The target is a 4-fold beta flower domain-containing protein from an unclassified Mesorhizobium, possibly one domain of it: MNFVHRWNGEYFGWFHDDALYSKDGRHVGYRRRNEVFDLKGRYLGEVKNHRLITRTAKVGSTGIGGVPMLRTVGTNVNPTNEQPLDLPDGFDDFPSSESL

The starting binder is an antibody Fv, with heavy-chain and light-chain variable domains: VH: EVQLVESGGGLVKPGGSLKLSCAASGFTSDPLLMSWVRQSPEKRLEWVAEVNVDLDQKYYPDTLTGRFTISRDNAKNTLYLEMTSLRSEDTAMYYCASFHKKFEYWGQGTLVTVSA VL: DIVMTQSPSSLAVSVGEKVTMSCRSSQSLLYDLSEENLLAWFQQKPGQSPKMLIYWASTRDSGVPDRFTGSGSGTDFTLTISSVQAEDLAVYYCKQYYKRPTFGGGTKLEIK

A model of the two together, with the target as the first chain:
């Protein structure tokens, strides 16, 4: 199971292959290597230790834009949040799923 | 190539039960969704059950809650639809469908007839 | 649930004529994160299962002839067949996949 949490431990959603789904079942981004972009190719953050985090120096960068939308899915699962982790220097938490 | 083959349809009396199968093959990775869609004799299409393959979460229309159960056997790559308390309005062609990447695949259907 | 309404319910045309049919949704199908409309068109020929023709409102699936064109955005969508051929005899359905899917009632195309 490819559940992912934000750095603060809040459940975000999951990966289906390289597609990032939010906890409410929206296709919100894609992963390339360890980096995560929105569907317009704007950097959102990266995967680090199975969590989502944002490297501040990369905010505003772009990858390949125009990634095809797969499909929304239904979900009613609310996995347990995890323990928060301290942010390393140079990072902010990944955006909440609601802000996307 | 992806193939979906339904089976298990037939004639059943009202109040009866029936279990449909869908054998899936040809996927290179797990599909995002698998679902059952039915088509009435009046040619109306209605989604009747869906499973999110990653989460093993199952969804039904409110009108069918409690009567239909979707399930999946991962080892056999088979999707099921168990139908109980069948009514004449459940008479339809039942299709198995799958959403994989950006493509939607459909089987040929299996006919369920509910008649006194 | 998102209600999908198709019109007309049926029409008959001669080979070579242009056909236009509409599909309206009770809410917008525009997905702002991708700017794609989550609407598909399906063709069901007699005795066959439905086959997807158009996805994202206007993108033809592989192998679909150029004469099929999807257009529209938001709540109003159109399928156009520019020069109908005999093999286009079918029922055409729109389907939204913004949420749990719902289908329009279909448009039956007959060839005179």
């Amino acid at each position: 199971m490819n559940f992912v949490h934000r750095w603060n431990g809040e459940y975000f959603g999951w990966f289906h292959d390289d597609a990032l789904y939010s906890k409410d079942g929206r296709h919100v981004g894609y992963r390339r290597r360890n980096e995560v972009f929105d569907l317009k190719g704007r950097y959102l953050g990266e995967v680090k230790n199975h969590r989502l985090i944002t490297r501040t120096a990369k905010v505003g960068s772009t990858g390949i834009g125009g990634v095809p939308m797969l499909r929304t899915v239904g979900t009613n699962v609310n996995p347990t949040n995890e323990q928060p982790l301290d942010l390393p220097d140079g990072f902010d938490d990944f955006p909440s799923s609601e802000s996307l | 190539e992806v193939q979906l083959v339904e089976s298990g349809g037939g004639l059943v009396k009202p109040g009866g039960s029936l279990k449909l199968s869908c054998a899936a093959s040809g996927f290179t990775s797990d599909p995002l969704l698998m679902s059952w869609v039915r088509q009435s004799p009046e040619k109306r299409l209605e989604w009747v059950a869906e499973v999110n393959v990653d989460l093993d979460q199952k969804y039904y229309p409110d009108t069918l809650t409690g009567r239909f159960t979707i399930s999946r056997d991962n080892a056999k790559n088979t999707l099921y639809l168990e139908m109980t308390s069948l009514r004449s309005e459940d008479t339809a062609m039942y299709y198995c469908a799958s959403f994989h990447k950006k493509f939607e695949y459909w089987g040929q259907g299996t006919l369920v007839t509910v008649s006194a | 649930d998102i209600v999908m309404t198709q019109s007309p319910s049926s029409l008959a045309v001669s080979v070579g004529e242009k056909v236009t049919m509409s599909c309206r949704s009770s809410q917008s199908l525009l997905y702002d994160l991708s700017e794609e409309n989550l609407l598909a068109w399906f063709q069901q020929k007699p005795g066959q299962s439905p086959k997807m023709l158009i996805y994202w409102a206007s993108t033809r699936d592989s192998g679909v002839p150029d004469r099929f064109t999807g257009s529209g955005s938001g709540t109003d969508f159109t399928l156009t067949i520019s020069s109908v051929q005999a093999e286009d005899l079918a029922v055409y359905y729109c389907k939204q996949y913004y949420k749990r899917p719902t289908f329009g009632g279909g448009t039956k195309l007959e060839i005179k």

The site combines strand residues Phe3, Trp14, His16 and Tyr21 with loops carrying Asp17, Arg26, Leu39, Lys40 and the stretch from Pro68 to Asn76. Numbering is sequential along each chain, and residues not marked heavy-chain or light-chain belong to the target. All structures and binding effects here are computed, and none has been tested experimentally.

## Round 1: CDR-H1 and CDR-L1

Aspartate in place of heavy-chain Ser29, with serine in place of light-chain Leu33, is predicted to impair binding. The original serine grazes Asp17 and the leucine rests on Val28, but the mutant has no reliable pose. Repulsion from Asp17 is a possible cause. The starting design remains the running best.

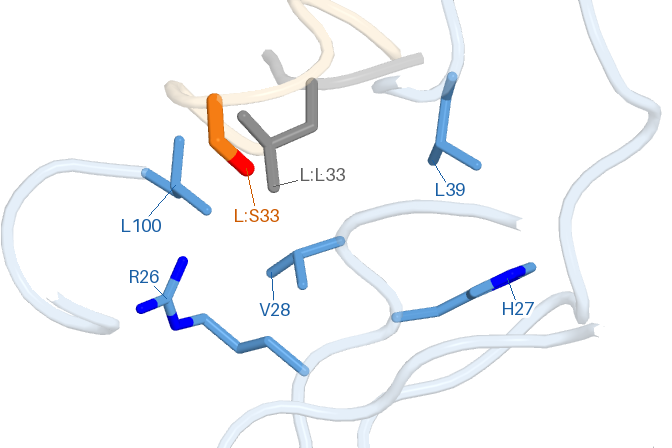
Serine in place of light-chain Leu33 near Val28 and Leu39, with the old side chain gray, the new one orange and target residues blue. Here and below, any dashes link polar atoms that lie close in one sampled model; the text follows the consensus of the predictions, so the two can differ.

## Round 2: CDR-H1 and CDR-H3

With valine in place of heavy-chain Leu33 and leucine in place of heavy-chain Lys102, predicted affinity rises. Valine preserves the packing against Arg71 and Val73. Where lysine only brushes Leu70, leucine lies against both Pro68 and Leu70. A nonpolar side chain plausibly suits this patch better, though neither mutation is tested alone. Both enter the running best.

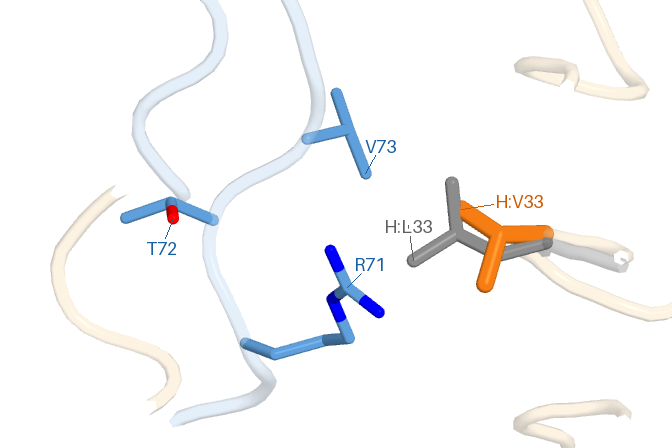
Valine in place of heavy-chain Leu33, beside Arg71 and Val73.

## Round 3: CDR-H2

Phenylalanine in place of heavy-chain Gln57 is predicted to be helpful. Glutamine touches Asn76 and Val77 and hydrogen-bonds to the Val77 backbone. The ring gives up that bond and lies along Gly74, Thr75 and Asn76, while heavy-chain Asn52 gains contact with Val73. Covering this loop appears to be worth more than the hydrogen bond, and the mutation is kept.

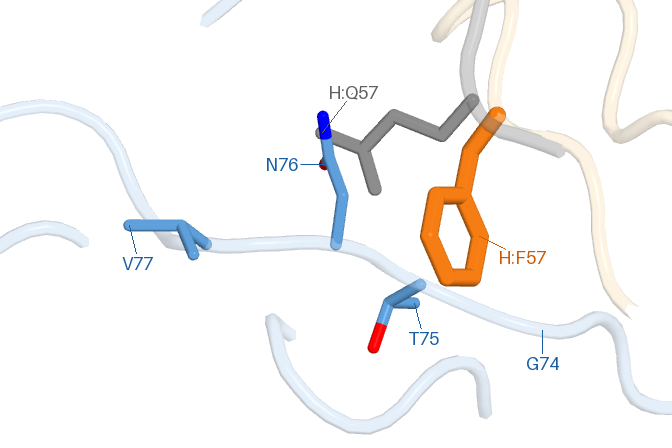
Phenylalanine in place of heavy-chain Gln57, with Gly74 through Val77.

## Round 4: CDR-H1

Glutamine in place of heavy-chain Leu32 is predicted to impair binding severely. Leucine nestles among His16, Tyr21, Arg71 and Val73, bridging the strands and the long loop, whereas glutamine retains only His16. The pocket seems to need leucine's shape and nonpolar surface, so leucine stays.

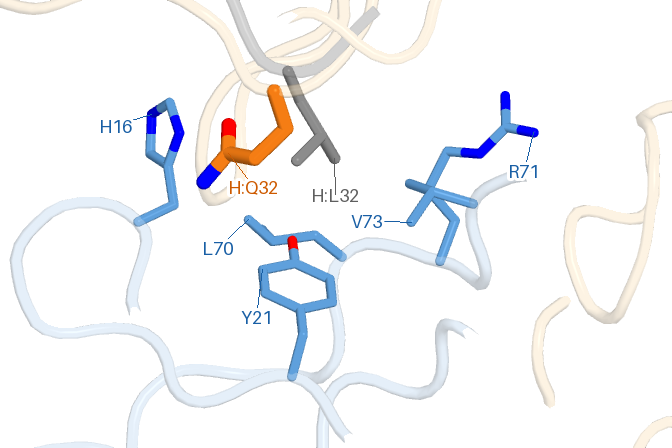
Glutamine in place of heavy-chain Leu32, among His16, Tyr21, Arg71 and Val73.

## Round 5: CDR-H1

Isoleucine in place of both heavy-chain Pro31 and heavy-chain Leu32 makes predicted affinity fall sharply. Position 31 skims His16 either way, but position 32 loses Tyr21, Arg71 and Val73. Heavy-chain Asp30 also approaches the like-charged Asp17. Isoleucine's earlier branching may fit poorly, or losing proline may reshape the loop. Neither mutation is kept.

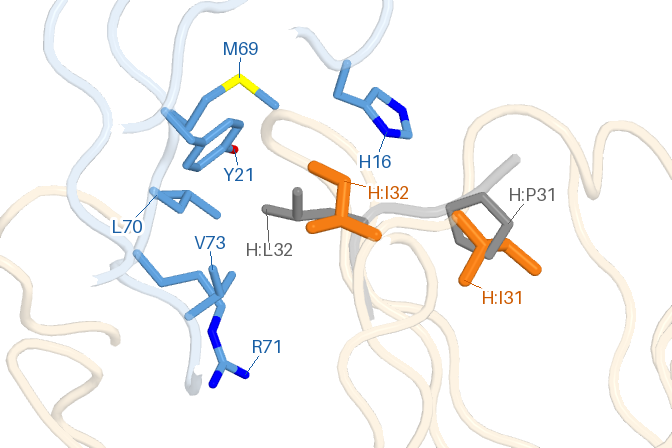
Isoleucines in place of heavy-chain Pro31 and Leu32, near His16, Tyr21 and Val73.

## Round 6: CDR-H2 and CDR-L1

Phenylalanine in place of heavy-chain Leu55, with glycine in place of light-chain Glu35, is predicted to be very harmful. The ring keeps leucine's contacts with Phe3, Trp14 and Thr75 and adds Met1 and Val77. Glycine, however, forfeits the salt bridge to Lys40 and makes the loop more flexible. Either that loss or the ring's bulk could be responsible, and the pair is dropped.

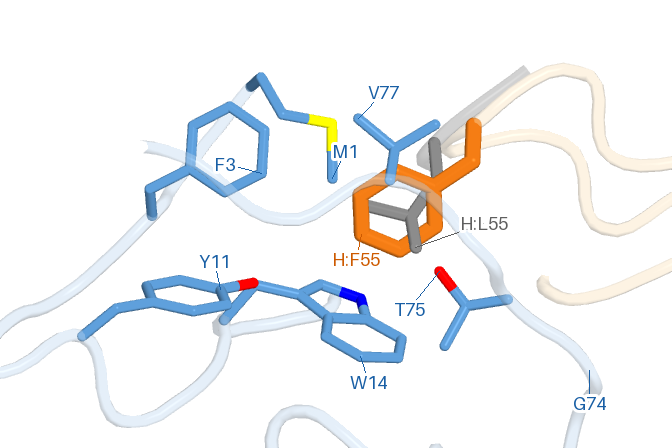
Phenylalanine in place of heavy-chain Leu55, near Met1, Phe3, Trp14 and Thr75.

## Round 7: CDR-H1 and CDR-L1

Threonine in place of heavy-chain Ser29, with serine in place of light-chain Leu33, is predicted to improve binding. Threonine still only grazes Asp17, and the new serine trades packing on Val28 for a faint touch of Lys40. The gain may be indirect: light-chain Tyr31 reaches Thr72, light-chain Glu36 meets Met69, and light-chain Trp56 shifts from Pro68 to Leu70.

Both mutations join the running best. Since round 1 includes the same serine, its aspartate now looks the likelier source of trouble.

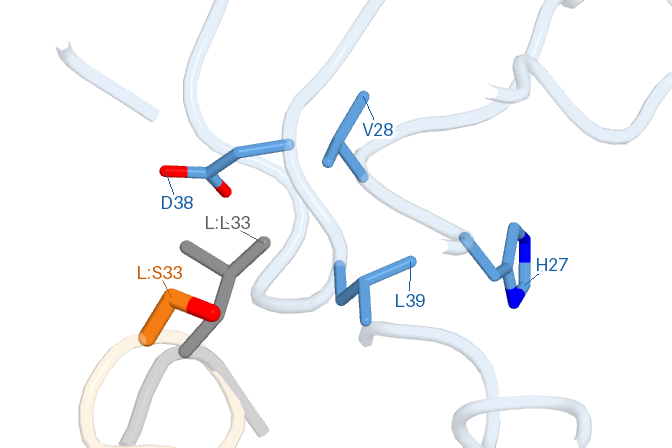
Serine in place of light-chain Leu33, near His27, Val28 and Leu39.

## Round 8: CDR-L1 and CDR-L3

Predicted affinity falls with tryptophan in place of light-chain Tyr31 and isoleucine in place of light-chain Tyr98. Position 31 still meets Arg26, Met69 and Thr72, and position 98 keeps its backbone hydrogen bond to Thr72. Nearby, light-chain Glu35 loses its Lys40 salt bridge and light-chain Glu36 leaves Met69, perhaps because the larger ring disturbs their loop. Both tyrosines stay.

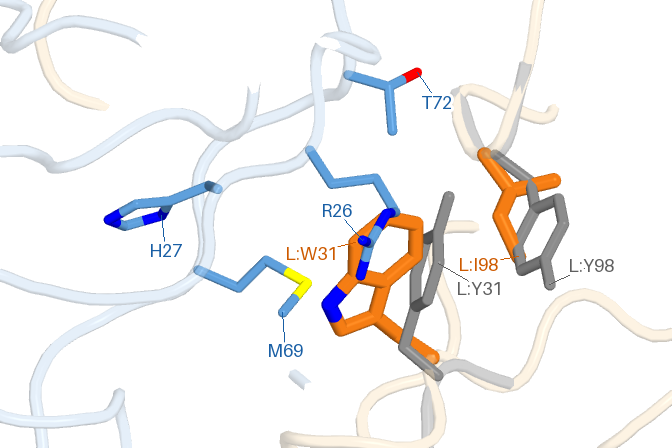
Tryptophan and isoleucine in place of light-chain Tyr31 and Tyr98, with Arg26, Met69 and Thr72.

## Round 9: CDR-H3 and CDR-L1

Proline in place of heavy-chain Phe99, with arginine in place of light-chain Leu38, is predicted to impair binding greatly. Proline abandons the ring's packing on Arg71 and hardly reaches Met69. Arginine exchanges leucine's contact with Met69 for a hydrogen bond to the Leu70 backbone. Heavy-chain Leu32 and Leu102 also lose Arg71 and Leu70, respectively, suggesting a loosened core. The running best stands.

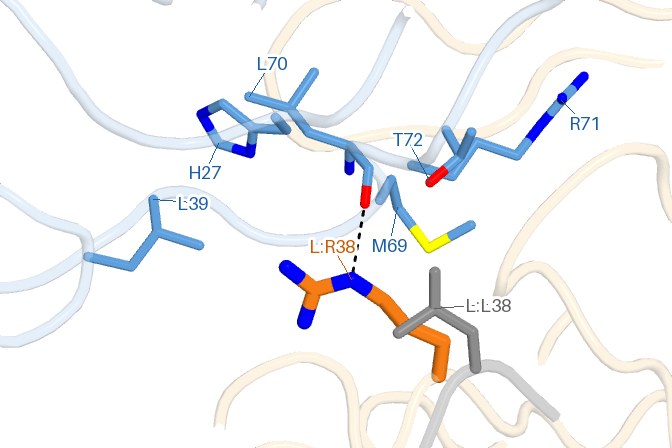
Arginine in place of light-chain Leu38, beside Met69, Leu70 and Arg71.

## Round 10: CDR-H3 and CDR-L1

Glutamine in place of heavy-chain Phe99 and leucine in place of light-chain Tyr31 are together predicted to be harmful. Glutamine still lies against Arg71, although it cannot offer an aromatic face. Leucine holds Arg26 but loses Met69 and Thr72, probably for lack of reach. Both original rings are retained.

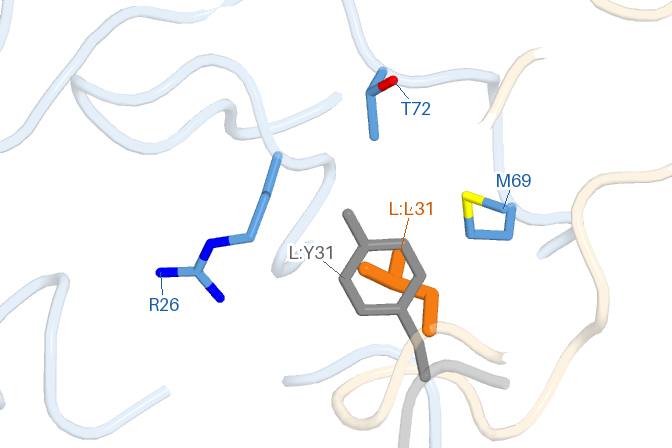
Leucine in place of light-chain Tyr31, with Arg26, Met69 and Thr72.

## Round 11: CDR-L1

Asparagine in place of light-chain Asp32, with histidine in place of light-chain Glu36, lowers predicted affinity. Position 32 has no lasting target contact in either form, and histidine loses glutamate's packing on Met69. Removing negative charge may also weaken attraction to a site bearing Arg26 and Lys40. The pair is set aside.

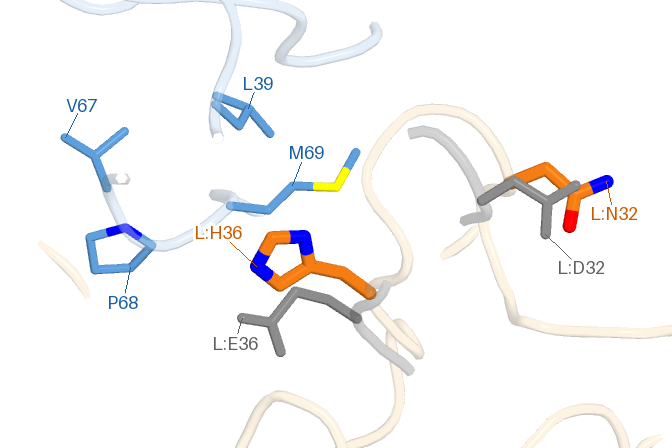
Asparagine and histidine in place of light-chain Asp32 and Glu36, with Leu39, Pro68 and Met69.

## Round 12: CDR-H2 and CDR-L3

Asparagine in place of heavy-chain Tyr59 and valine in place of light-chain Lys99 bring a steep fall in predicted affinity. Tyrosine covers Gly74 and hydrogen-bonds to its backbone, while the shorter asparagine does neither. Light-chain position 99 remains marginal to Thr72, so the tyrosine is the likelier loss. Neither mutation carries forward.

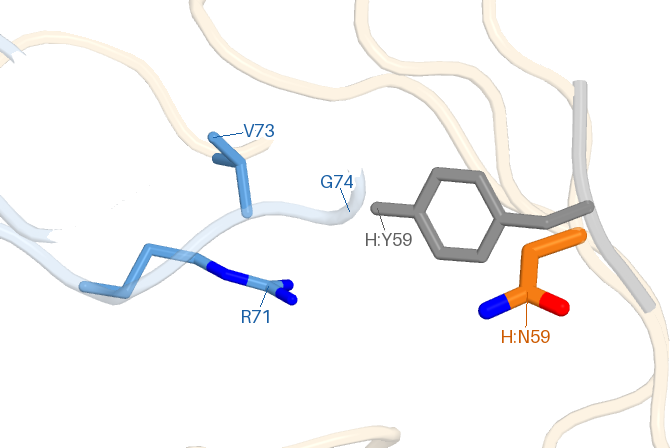
Asparagine in place of heavy-chain Tyr59, near Val73 and Gly74.

## Round 13: CDR-L1 and CDR-L3

Glutamine in place of light-chain Glu35, with histidine in place of light-chain Tyr97, is predicted to impair binding. Histidine preserves the packing on Arg71 and the backbone hydrogen bond to Thr72. Glutamine resembles glutamate in size but lacks its charge, and the Lys40 salt bridge disappears. As in rounds 6 and 8, that loss accompanies a poorer prediction. The running best is unchanged.

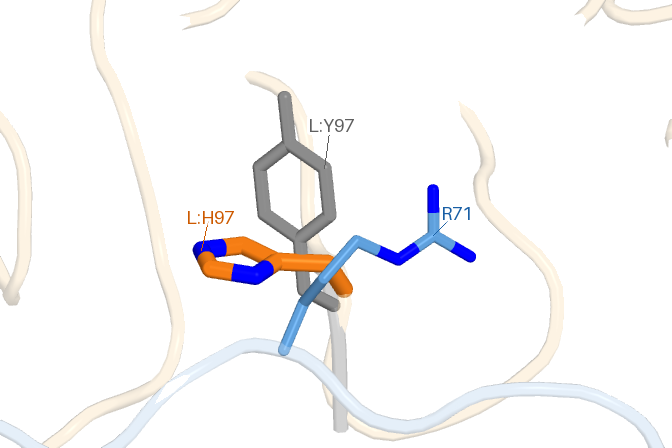
Histidine in place of light-chain Tyr97, beside Arg71.

## Round 14: CDR-H2

Tryptophan in place of heavy-chain Glu50 is predicted to be highly harmful. Glutamate forms a salt bridge with Arg71, and without it the complex has no dependable pose. Tryptophan probably both crowds the arginine and leaves its charge unpaired. Glutamate stays.

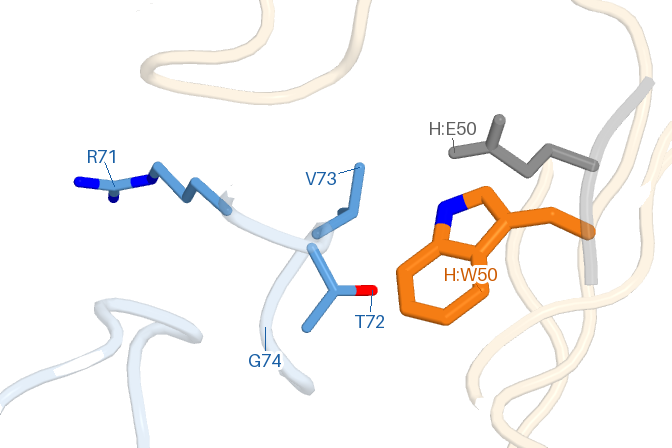
Tryptophan in place of heavy-chain Glu50, with Arg71 through Gly74.

## Round 15: CDR-L1

With phenylalanine in place of light-chain Leu38, predicted affinity falls markedly. The ring keeps Met69 and adds Thr72, but light-chain Tyr31 loses both of those partners and heavy-chain Leu102 loses Leu70. Like the arginine of round 9, it may be too large for its neighbours. Leucine is retained.

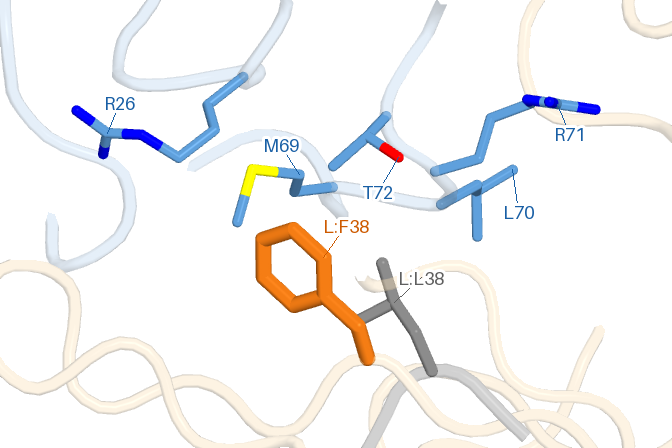
Phenylalanine in place of light-chain Leu38, near Met69, Leu70 and Thr72.

## Round 16: CDR-H1 and CDR-H2

Asparagine in place of heavy-chain Leu32, with histidine in place of heavy-chain Phe57, is predicted to impair binding badly. Polar side chains replace both the leucine in the Tyr21 pocket and the ring along Gly74 to Asn76. No trustworthy pose emerges, so the contacts cannot apportion the damage. Both mutations are discarded.

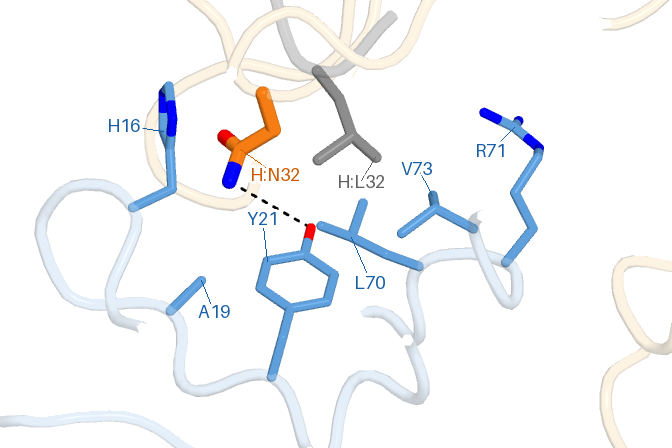
Asparagine in place of heavy-chain Leu32, with His16, Tyr21, Arg71 and Val73.

## Round 17: CDR-H1

Aspartate in place of heavy-chain Leu32 causes a large fall in predicted affinity. It touches His16 and Tyr21 and hydrogen-bonds to the latter, but loses Arg71 and Val73. The pose shifts, and heavy-chain Leu55 and Leu102 part from Trp14 and Leu70, respectively. The new bond apparently cannot replace a close nonpolar fit, and leucine remains.

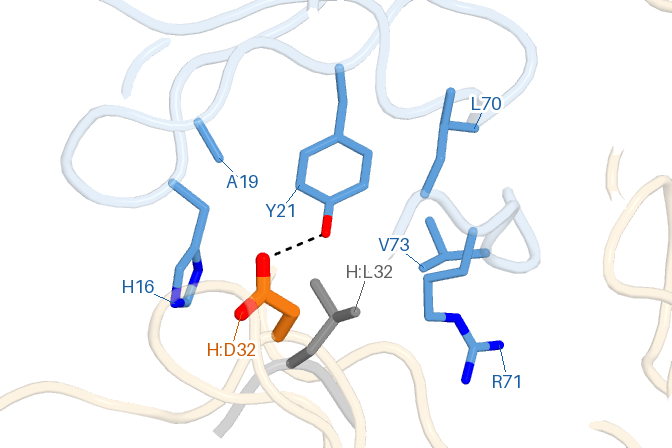
Aspartate in place of heavy-chain Leu32, near His16, Tyr21, Arg71 and Val73.

## Round 18: CDR-H2 and CDR-L3

Serine in place of heavy-chain Asn52 and phenylalanine in place of light-chain Tyr97 are predicted to be strongly harmful. Asparagine rests on Val73 and hydrogen-bonds to the Gly74 backbone, but serine scarcely reaches either. Phenylalanine keeps tyrosine's contacts with Arg71 and Thr72 and adds Leu70. This points toward the shortened asparagine, though the missing hydroxyl could also matter. Neither mutation is adopted.

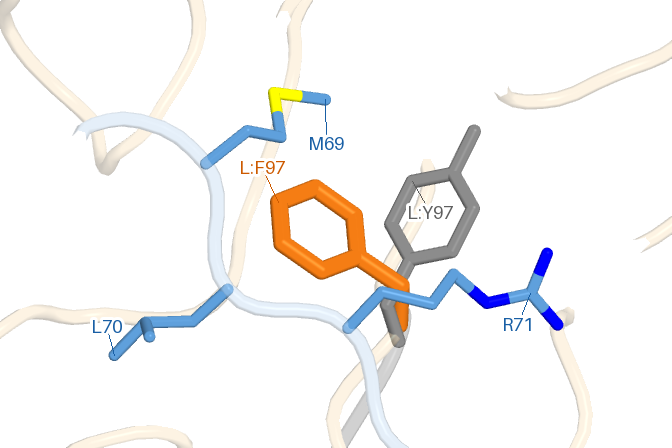
Phenylalanine in place of light-chain Tyr97, with Met69, Leu70 and Arg71.

## The resulting design

The best design overall comes from round 7 and carries heavy-chain Thr29, Val33, Phe57 and Leu102 with light-chain Ser33. Its interface is confidently modelled, and it is predicted to bind far better than the start.

Its sequence is: VH: EVQLVESGGGLVKPGGSLKLSCAASGFTTDPLVMSWVRQSPEKRLEWVAEVNVDLDFKYYPDTLTGRFTISRDNAKNTLYLEMTSLRSEDTAMYYCASFHKLFEYWGQGTLVTVSA VL: DIVMTQSPSSLAVSVGEKVTMSCRSSQSLLYDSSEENLLAWFQQKPGQSPKMLIYWASTRDSGVPDRFTGSGSGTDFTLTISSVQAEDLAVYYCKQYYKRPTFGGGTKLEIK

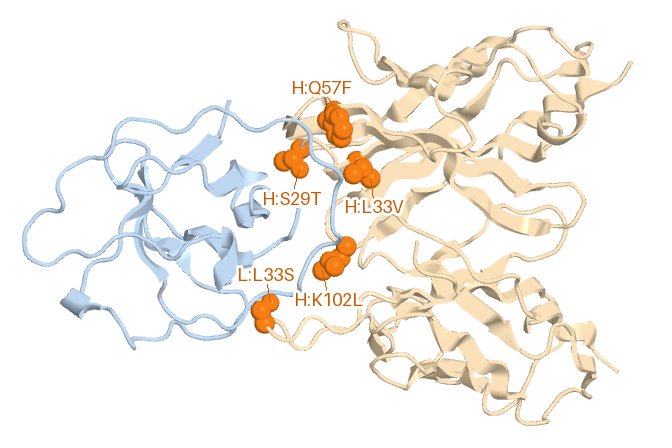
The final complex, with the target pale blue, the binder pale orange and side chains that differ from the start as orange spheres.

## What the target wants

The predictions favor a binder built around the loop from Pro68 to Asn76. Arg71 is its centre, paired with an acid at heavy-chain 50 and flanked by heavy-chain Val33 and Phe99 and light-chain Tyr97. The clearest side-chain preference is for leucine at heavy-chain 32, among His16, Tyr21, Arg71 and Val73. On the strands, heavy-chain Asp54 hydrogen-bonds to Trp14 and His16, while heavy-chain Leu55 covers Phe3 and Trp14.

Along the loop, the models favor leucine at heavy-chain 102 against Pro68 and Leu70, leucine at light-chain 38 against Met69, and phenylalanine at heavy-chain 57 over Gly74 to Asn76. Paired mutations also suggest keeping heavy-chain Asn52 and Tyr59 for the Gly74 backbone, light-chain Tyr31 across Arg26, Met69 and Thr72, and light-chain Glu35 opposite Lys40.

The predictions argue against polar or differently branched residues at heavy-chain 32, extra bulk at heavy-chain 50 or light-chain 38, broken salt bridges and, more tentatively, added negative charge near Asp17. A new contact appears to help only when the surrounding packing survives.